The target is a BON domain protein from Thalassoglobus.

Target sequence: MPNAISHETSTSKDLVRRVCRAITELGYPEHSSVKCESDGSTVTLNGKLSSFYLLQIAQAIAMEVPGVRTVVNKIEVCGKSRKSRWY

Starting binder sequence: MSKEELIDRLTEAVLENPELATDLEEQMRRVKAAIGDDDEDDDEDLRNFLETHTTVLEIVAERRA

The two are predicted to dock like this:
Amino acid sequence: MPNAISHETSTSKDLVRRVCRAITELGYPEHSSVKCESDGSTVTLNGKLSSFYLLQIAQAIAMEVPGVRTVVNKIEVCGKSRKSRWY
Amino acid sequence: MSKEELIDRLTEAVLENPELATDLEEQMRRVKAAIGDDDEDDDEDLRNFLETHTTVLEIVAERRA
């Protein structure tokens, strides 16, 4: 039996928790700065990472979580340039 | 995670849910548009990102053709 503590409005909170946990469980320290939001089955990722590699990993993990149909990735990559604001 | 594993996981996710292909395409387009303002040579990190997304989409297209 999955957690019975959820309300209908907290169904999105359960999805967010699962996505965020899946991303951080890979053990990349920077992934702990990724913030997840959900609207039904749409998950929005925010935060700042130092590489596109880390951004892409977060994307892949979010896309494989059961219940996710759409991923809106707004994570900023702050490499060695001023490209920190590209979506 | 290896580049090959990343490609595999993205591919499996998109094969399971084809709507995710649109998400990958849009993300790649946004990144490419943002790069247009950058004078720097291609970053290996960025090149790998774009190649991975492109490879995933090509594999999915072949499997669905």

All structures and outcomes here are computed predictions about the interface, untested by experiment.

## Mutant 1: L10H

L10H, in the binder's first helix, leaves predicted binding about the same. Leucine rests against target Ala60 and Met63. Histidine keeps Ala60, trades Met63 for Gln56 and hydrogen-bonds to target Gln59, which loses contact with binder Leu24. The new interactions may offset those lost, and the starting sequence remains the working design.

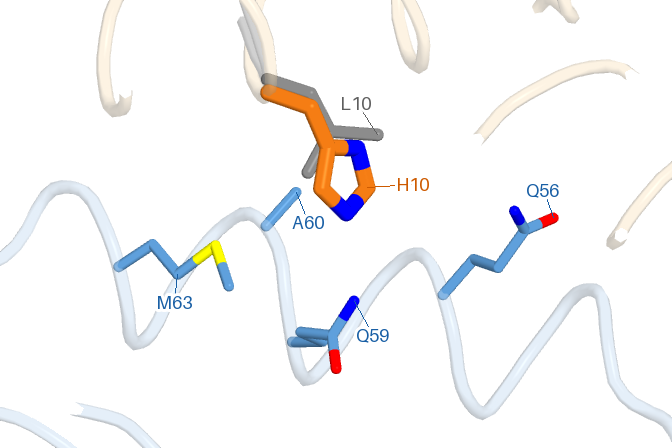
L10H beside target Gln56, Gln59, Ala60 and Met63, with the old side chain gray, the new one orange and target residues blue. Dashes in these pictures mark polar contacts in a single prediction; a bond that most other predictions lack is treated as absent in the text.

## Mutant 2: D39E

The loop replacement D39E is predicted to be neutral and is not kept. Aspartate has no lasting contact with the target, and the longer glutamate only grazes target Arg82, apparently too little to matter.

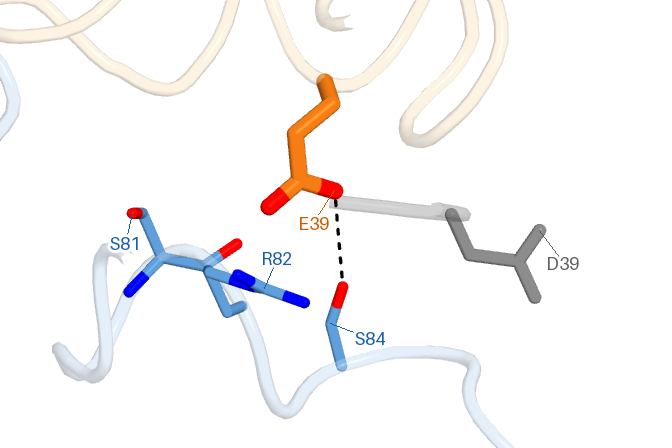
D39E near target Ser81, Arg82 and Ser84, with the old binder superimposed on the new placement.

## Mutant 3: Q27S

A large predicted loss follows Q27S in the second helix. Serine still hydrogen-bonds to target Gln59 but lacks glutamine's contact with target Asn73. Elsewhere, binder His53 loses its hydrogen bond to target Gln56, while binder Leu20 meets target Arg69. Glutamine's reach may help seat the helix, though these changes hardly explain so large a loss.

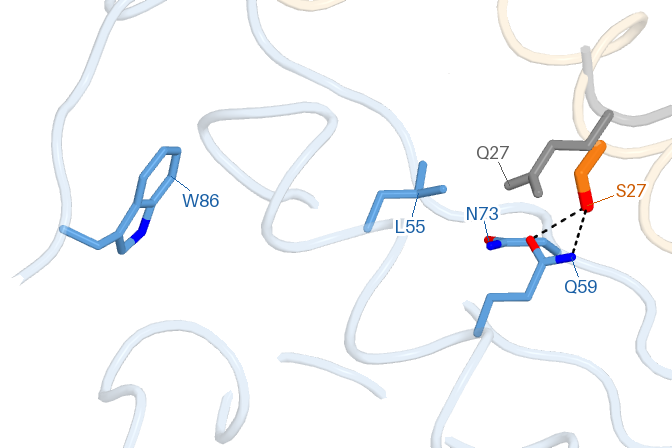
Q27S among target Leu55, Gln59, Asn73 and Trp86.

## Mutant 4: V31W

V31W, also in the second helix, gives a predicted loss. Valine touches target Phe52, whereas tryptophan lies against target Tyr28 and Trp86. The binder shifts, losing hydrogen bonds from its Met1 backbone to target Tyr28 and from its Gln27 to target Gln59. The large ring probably cannot fit where valine sits.

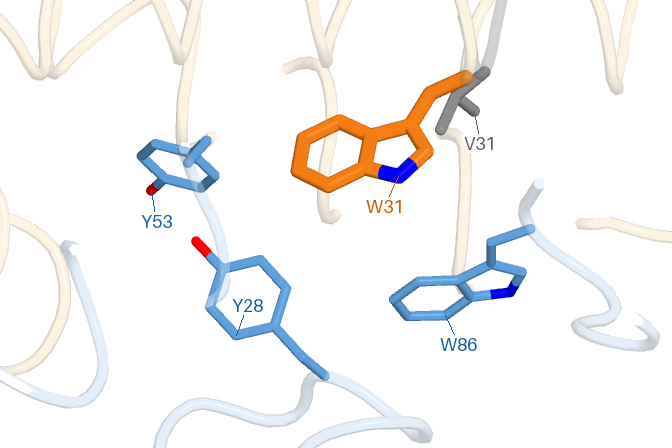
V31W near target Tyr28, Tyr53 and Trp86, with the old binder superimposed on the new placement.

## Mutant 5: L46I

Predicted binding holds steady with L46I in the third helix, so leucine stays. Both isomers contact target Phe52, and isoleucine adds target Trp86. Binder Arg30 gains a hydrogen bond to the target's Asn73 backbone as binder Gln27 loses its bond to target Gln59. Either hydrophobic shape seems to suit the phenyl ring.

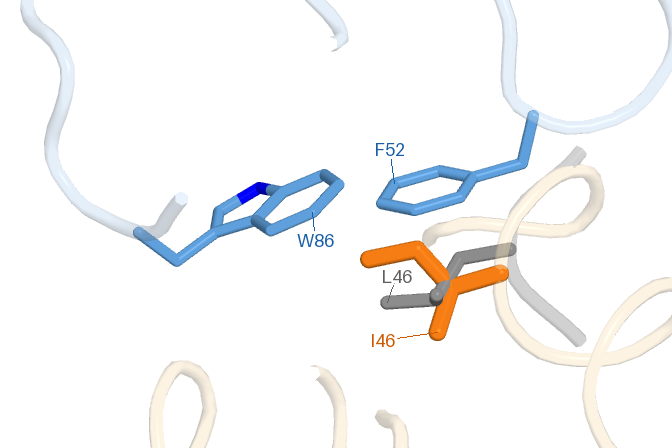
L46I beside target Phe52 and Trp86.

## Mutant 6: H53N

H53N, in the third helix, brings a predicted gain and enters the working design. Histidine both presses against target Gln56 and hydrogen-bonds to it, while the smaller asparagine keeps just the bond. Binder Leu10 now reaches Gln56 too, and binder Arg30 engages target Asn73 and Lys74, although binder Phe49 leaves target Leu55. A compact amide may let the neighboring helices settle more comfortably.

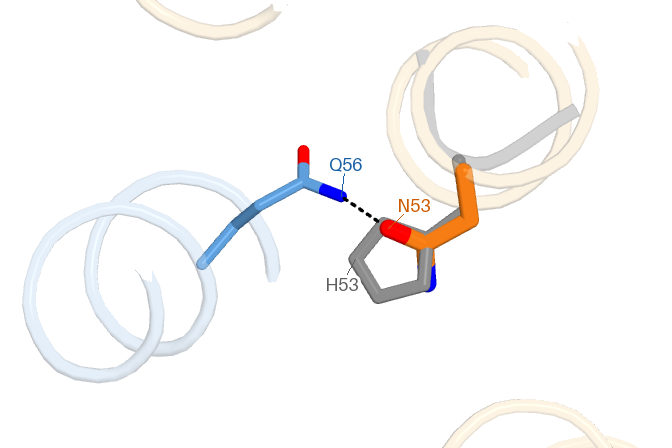
H53N next to target Gln56.

## Mutant 7: E19D

E19D, early in the second helix, makes no appreciable predicted difference and is set aside. Glutamate forms a salt bridge with target Arg69, which the shorter aspartate scarcely reaches. This suggests that the bridge contributes little, as is common for charge pairs exposed to water.

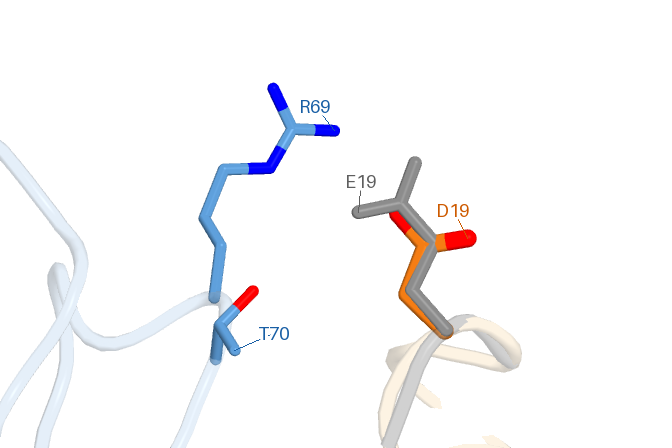
E19D near target Arg69 and Thr70.

## Mutant 8: R30E

Reversing a second-helix charge with R30E produces neither a predicted gain nor a loss. Arginine hydrogen-bonds to the backbone of target Asn73 and touches target Lys74, while glutamate finds no stable partner. Those contacts appear dispensable, but the working design retains arginine.

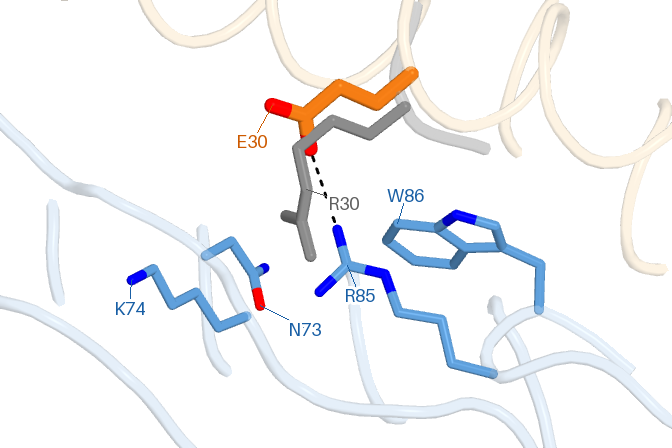
R30E with target Asn73, Lys74, Arg85 and Trp86.

## Mutant 9: D23S

D23S, in the second helix, causes a large predicted loss. Aspartate lies against target Thr70 and Val71 and hydrogen-bonds to the latter's backbone. With serine, the binder cannot be placed reliably. Serine may give up the hold on this target strand without supplying anything in exchange.

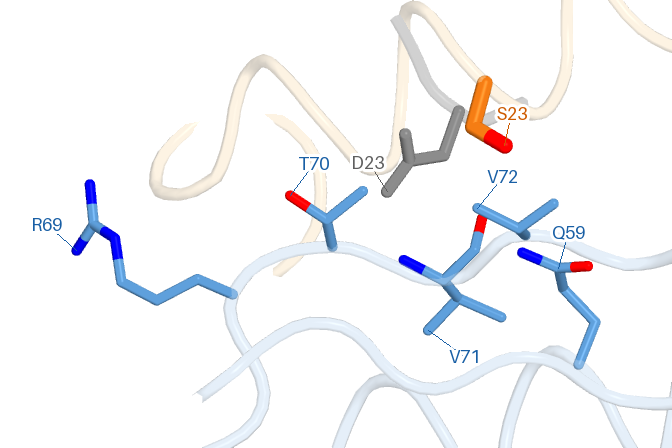
D23S overlaid on the working design's placement, near target Arg69, Thr70 and Val71.

## Mutant 10: L46N

The third-helix replacement L46N results in a predicted loss. Asparagine still touches target Phe52, but contacts from binder Arg30 to target Lys74 and from binder Ile35 to target Trp86 disappear. Since isoleucine is tolerated here, the likely lesson is that a polar amide partners the aromatic ring less well than a hydrocarbon does.

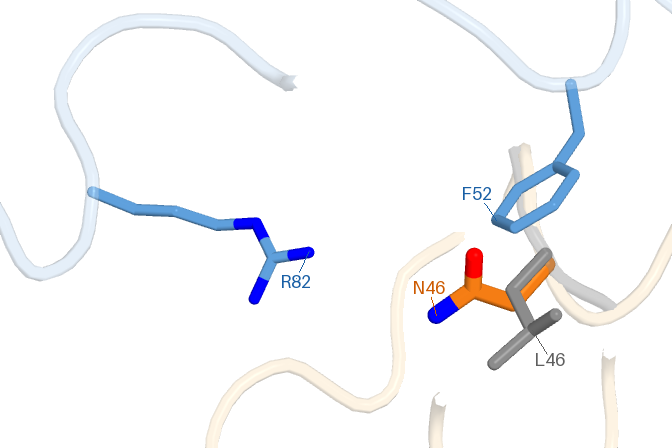
L46N beside target Phe52 and Arg82.

## Mutant 11: N17Q

The predicted loss is large for N17Q, in the loop between the first two helices. Asparagine hydrogen-bonds to the target backbone at Val68 and Arg69. Glutamine carries the same amide one carbon farther out, yet yields no dependable model of the complex. Backbone partners have little freedom to adjust, so side-chain length probably matters.

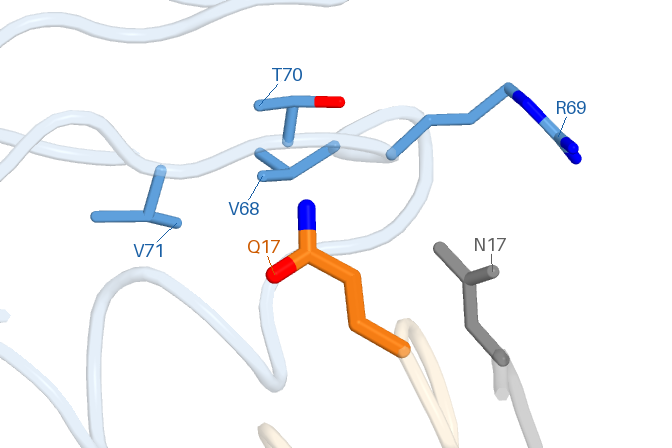
N17Q overlaid on the working design's placement, along target Val68 through Val71.

## Mutant 12: R9Y

R9Y, in the first helix, leads to a large predicted loss. Arginine's salt bridge with target Glu64 gives way to tyrosine contacts with target Ala60, Ile61 and Glu64. The binder moves, its Glu19 losing the bridge to target Arg69 and its Asp23 the bond to target Val71. Accommodating the uncharged ring appears to disturb distant interactions.

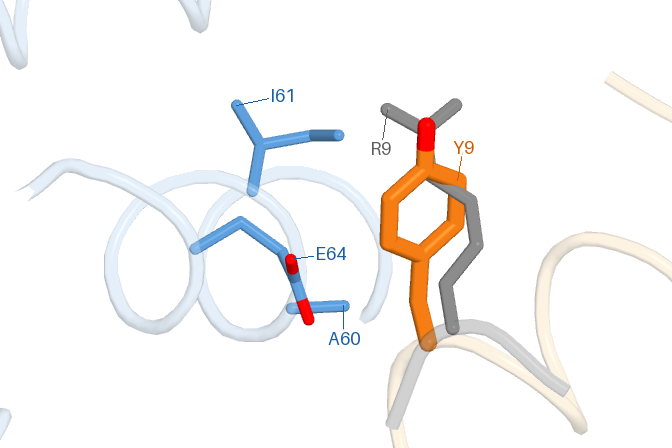
R9Y against target Ala60, Ile61 and Glu64.

## Mutant 13: F49Y

F49Y adds only a hydroxyl to the third helix, but the predicted loss is large. Phenylalanine nestles against target Phe52 and Gln56, and its backbone hydrogen-bonds to Gln56. The mutant's position on the target is uncertain. Perhaps the site offers the hydroxyl neither room nor a polar partner.

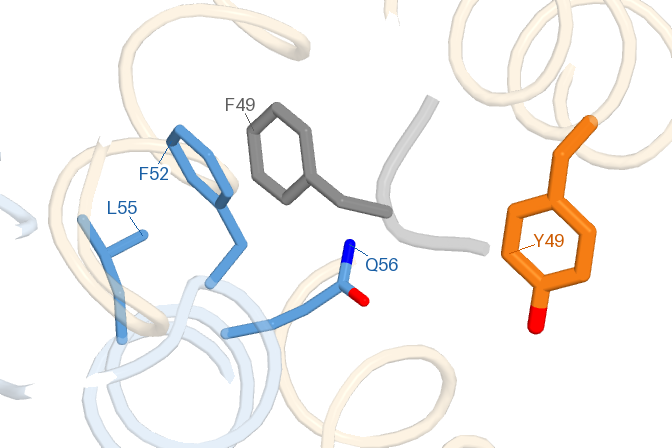
F49Y overlaid on the working design's placement, beside target Phe52, Leu55 and Gln56.

## Mutant 14: L10F

With L10F in the first helix comes a large predicted loss. Leucine fits against target Gln56 and Ala60, whereas phenylalanine gives no trustworthy arrangement. Histidine is tolerated in the starting design, so the trouble may be the bigger ring or its inability to hydrogen-bond.

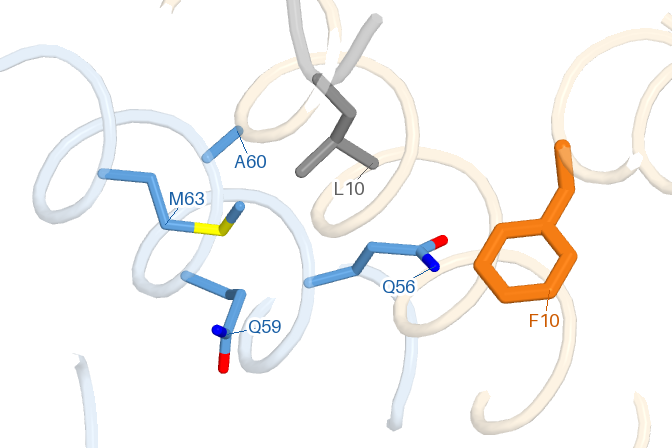
L10F overlaid on the working design's placement, near target Gln56, Gln59, Ala60 and Met63.

## Mutant 15: R30W

R30W incurs a large predicted loss. Arginine reaches from the second helix to target Asn73 and Lys74, while tryptophan leaves the complex poorly defined. Because glutamate gives up the same contacts harmlessly, the bulky, rigid indole is the more plausible cause.

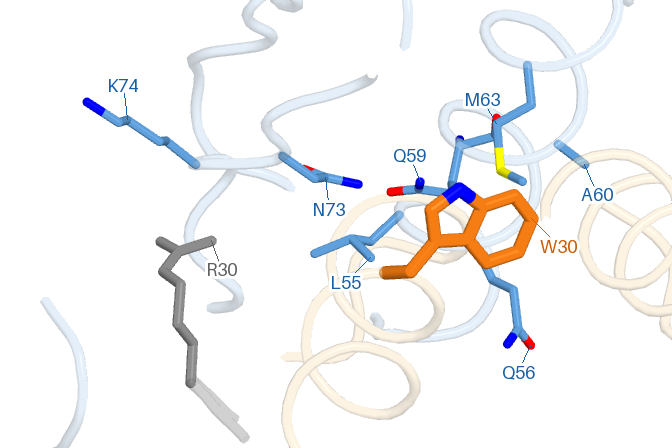
R30W overlaid on the working design's placement, with target residues including Gln59, Asn73 and Lys74.

## Mutant 16: D45N

Removing a third-helix charge through D45N gives a predicted loss. Aspartate touches target Ser51 and Phe52 and hydrogen-bonds to the backbone of Phe52 and Tyr53. Asparagine preserves the bonds but drops the Ser51 contact. A target helix begins here, and its exposed backbone NH groups probably favor a negative partner.

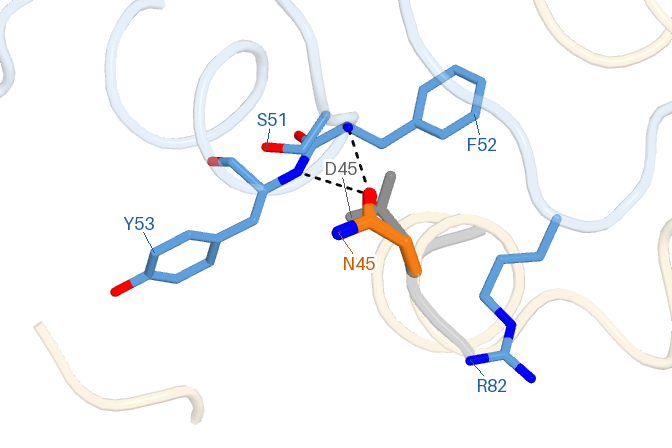
D45N beside target Ser51, Phe52 and Tyr53.

## Mutant 17: D23V

D23V, in the second helix, earns a predicted gain and joins H53N in the working design. Valine abandons aspartate's contacts with target Thr70 and Val71 and leans on target Met63. Binder Arg9 gains target Ile61, while binder Leu24 loses target Gln59 and Met63, and binder Gln27 loses target Asn73. Aspartate's hydrogen bond is thus replaceable: valine seems to compensate with a hydrophobic contact that serine cannot offer.

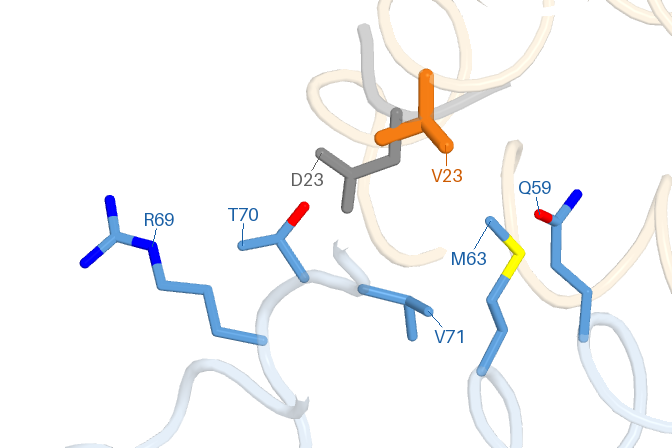
D23V among target Met63, Thr70 and Val71.

## Mutant 18: D45Y

A large predicted loss accompanies D45Y in the third helix. Tyrosine touches target Phe52 and Lys80 but forfeits aspartate's hydrogen bonds to the target backbone. The backbone of binder Phe49 also loses its bond to target Gln56. Removing both charge and hydrogen bonds plausibly costs more than removing charge alone, as asparagine does.

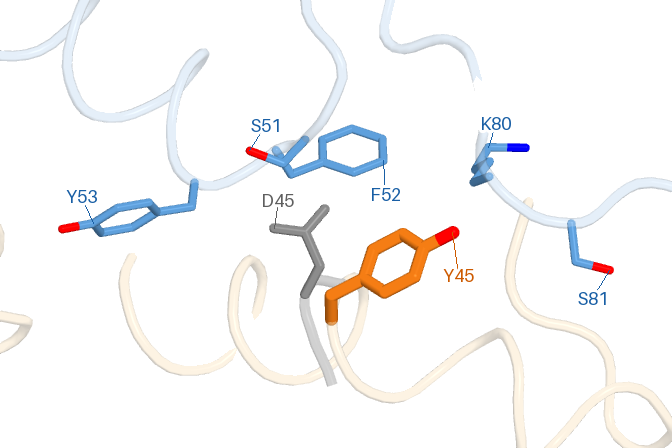
D45Y near target Ser51, Phe52, Tyr53 and Lys80.

## What the predictions favor

The best design overall is H53N+D23V, a predicted gain over the start.

Final binder sequence: MSKEELIDRLTEAVLENPELATVLEEQMRRVKAAIGDDDEDDDEDLRNFLETNTTVLEIVAERRA

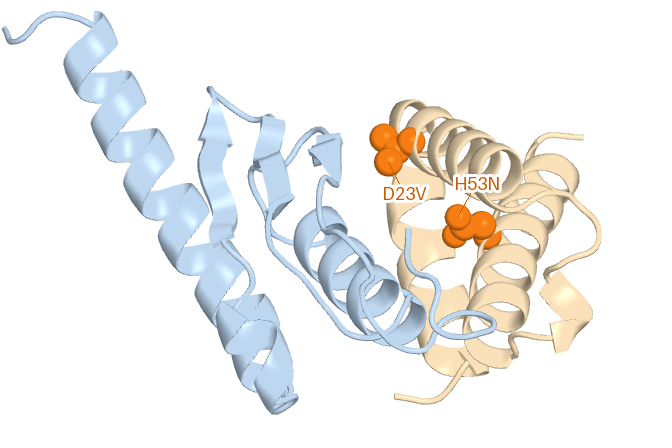
The final complex, with the target pale blue, the binder pale orange and the side chains of H53N+D23V as orange spheres.

The predictions favor closely fitted hydrophobic side chains along the target helix from Phe52 to Glu64. Binder Val31, Leu46 and Phe49 gather around target Phe52, binder Leu6 and Leu10 cover target Gln56, Ile57 and Ala60, and binder Ala13, Leu20 and Val23 meet target Met63. Of these, positions 6, 13 and 20 are untested. Position 46 also accepts isoleucine, and position 10 histidine.

The preferred polar contacts depend on length and charge. They pair binder Asn17 with the target backbone at Arg69, binder Asp45 with the start of the target helix, and binder Arg9, Gln27 and Asn53 with target Glu64, Gln59 and Gln56, respectively. The contacts of binder Glu19 and Arg30 appear to matter less.

On the binder, the predictions argue against the bulky aromatics tried at positions 9, 10, 30, 31 and 45, an added hydroxyl at 49, a longer amide at 17, serine at 23 or 27, and asparagine at 45 or 46.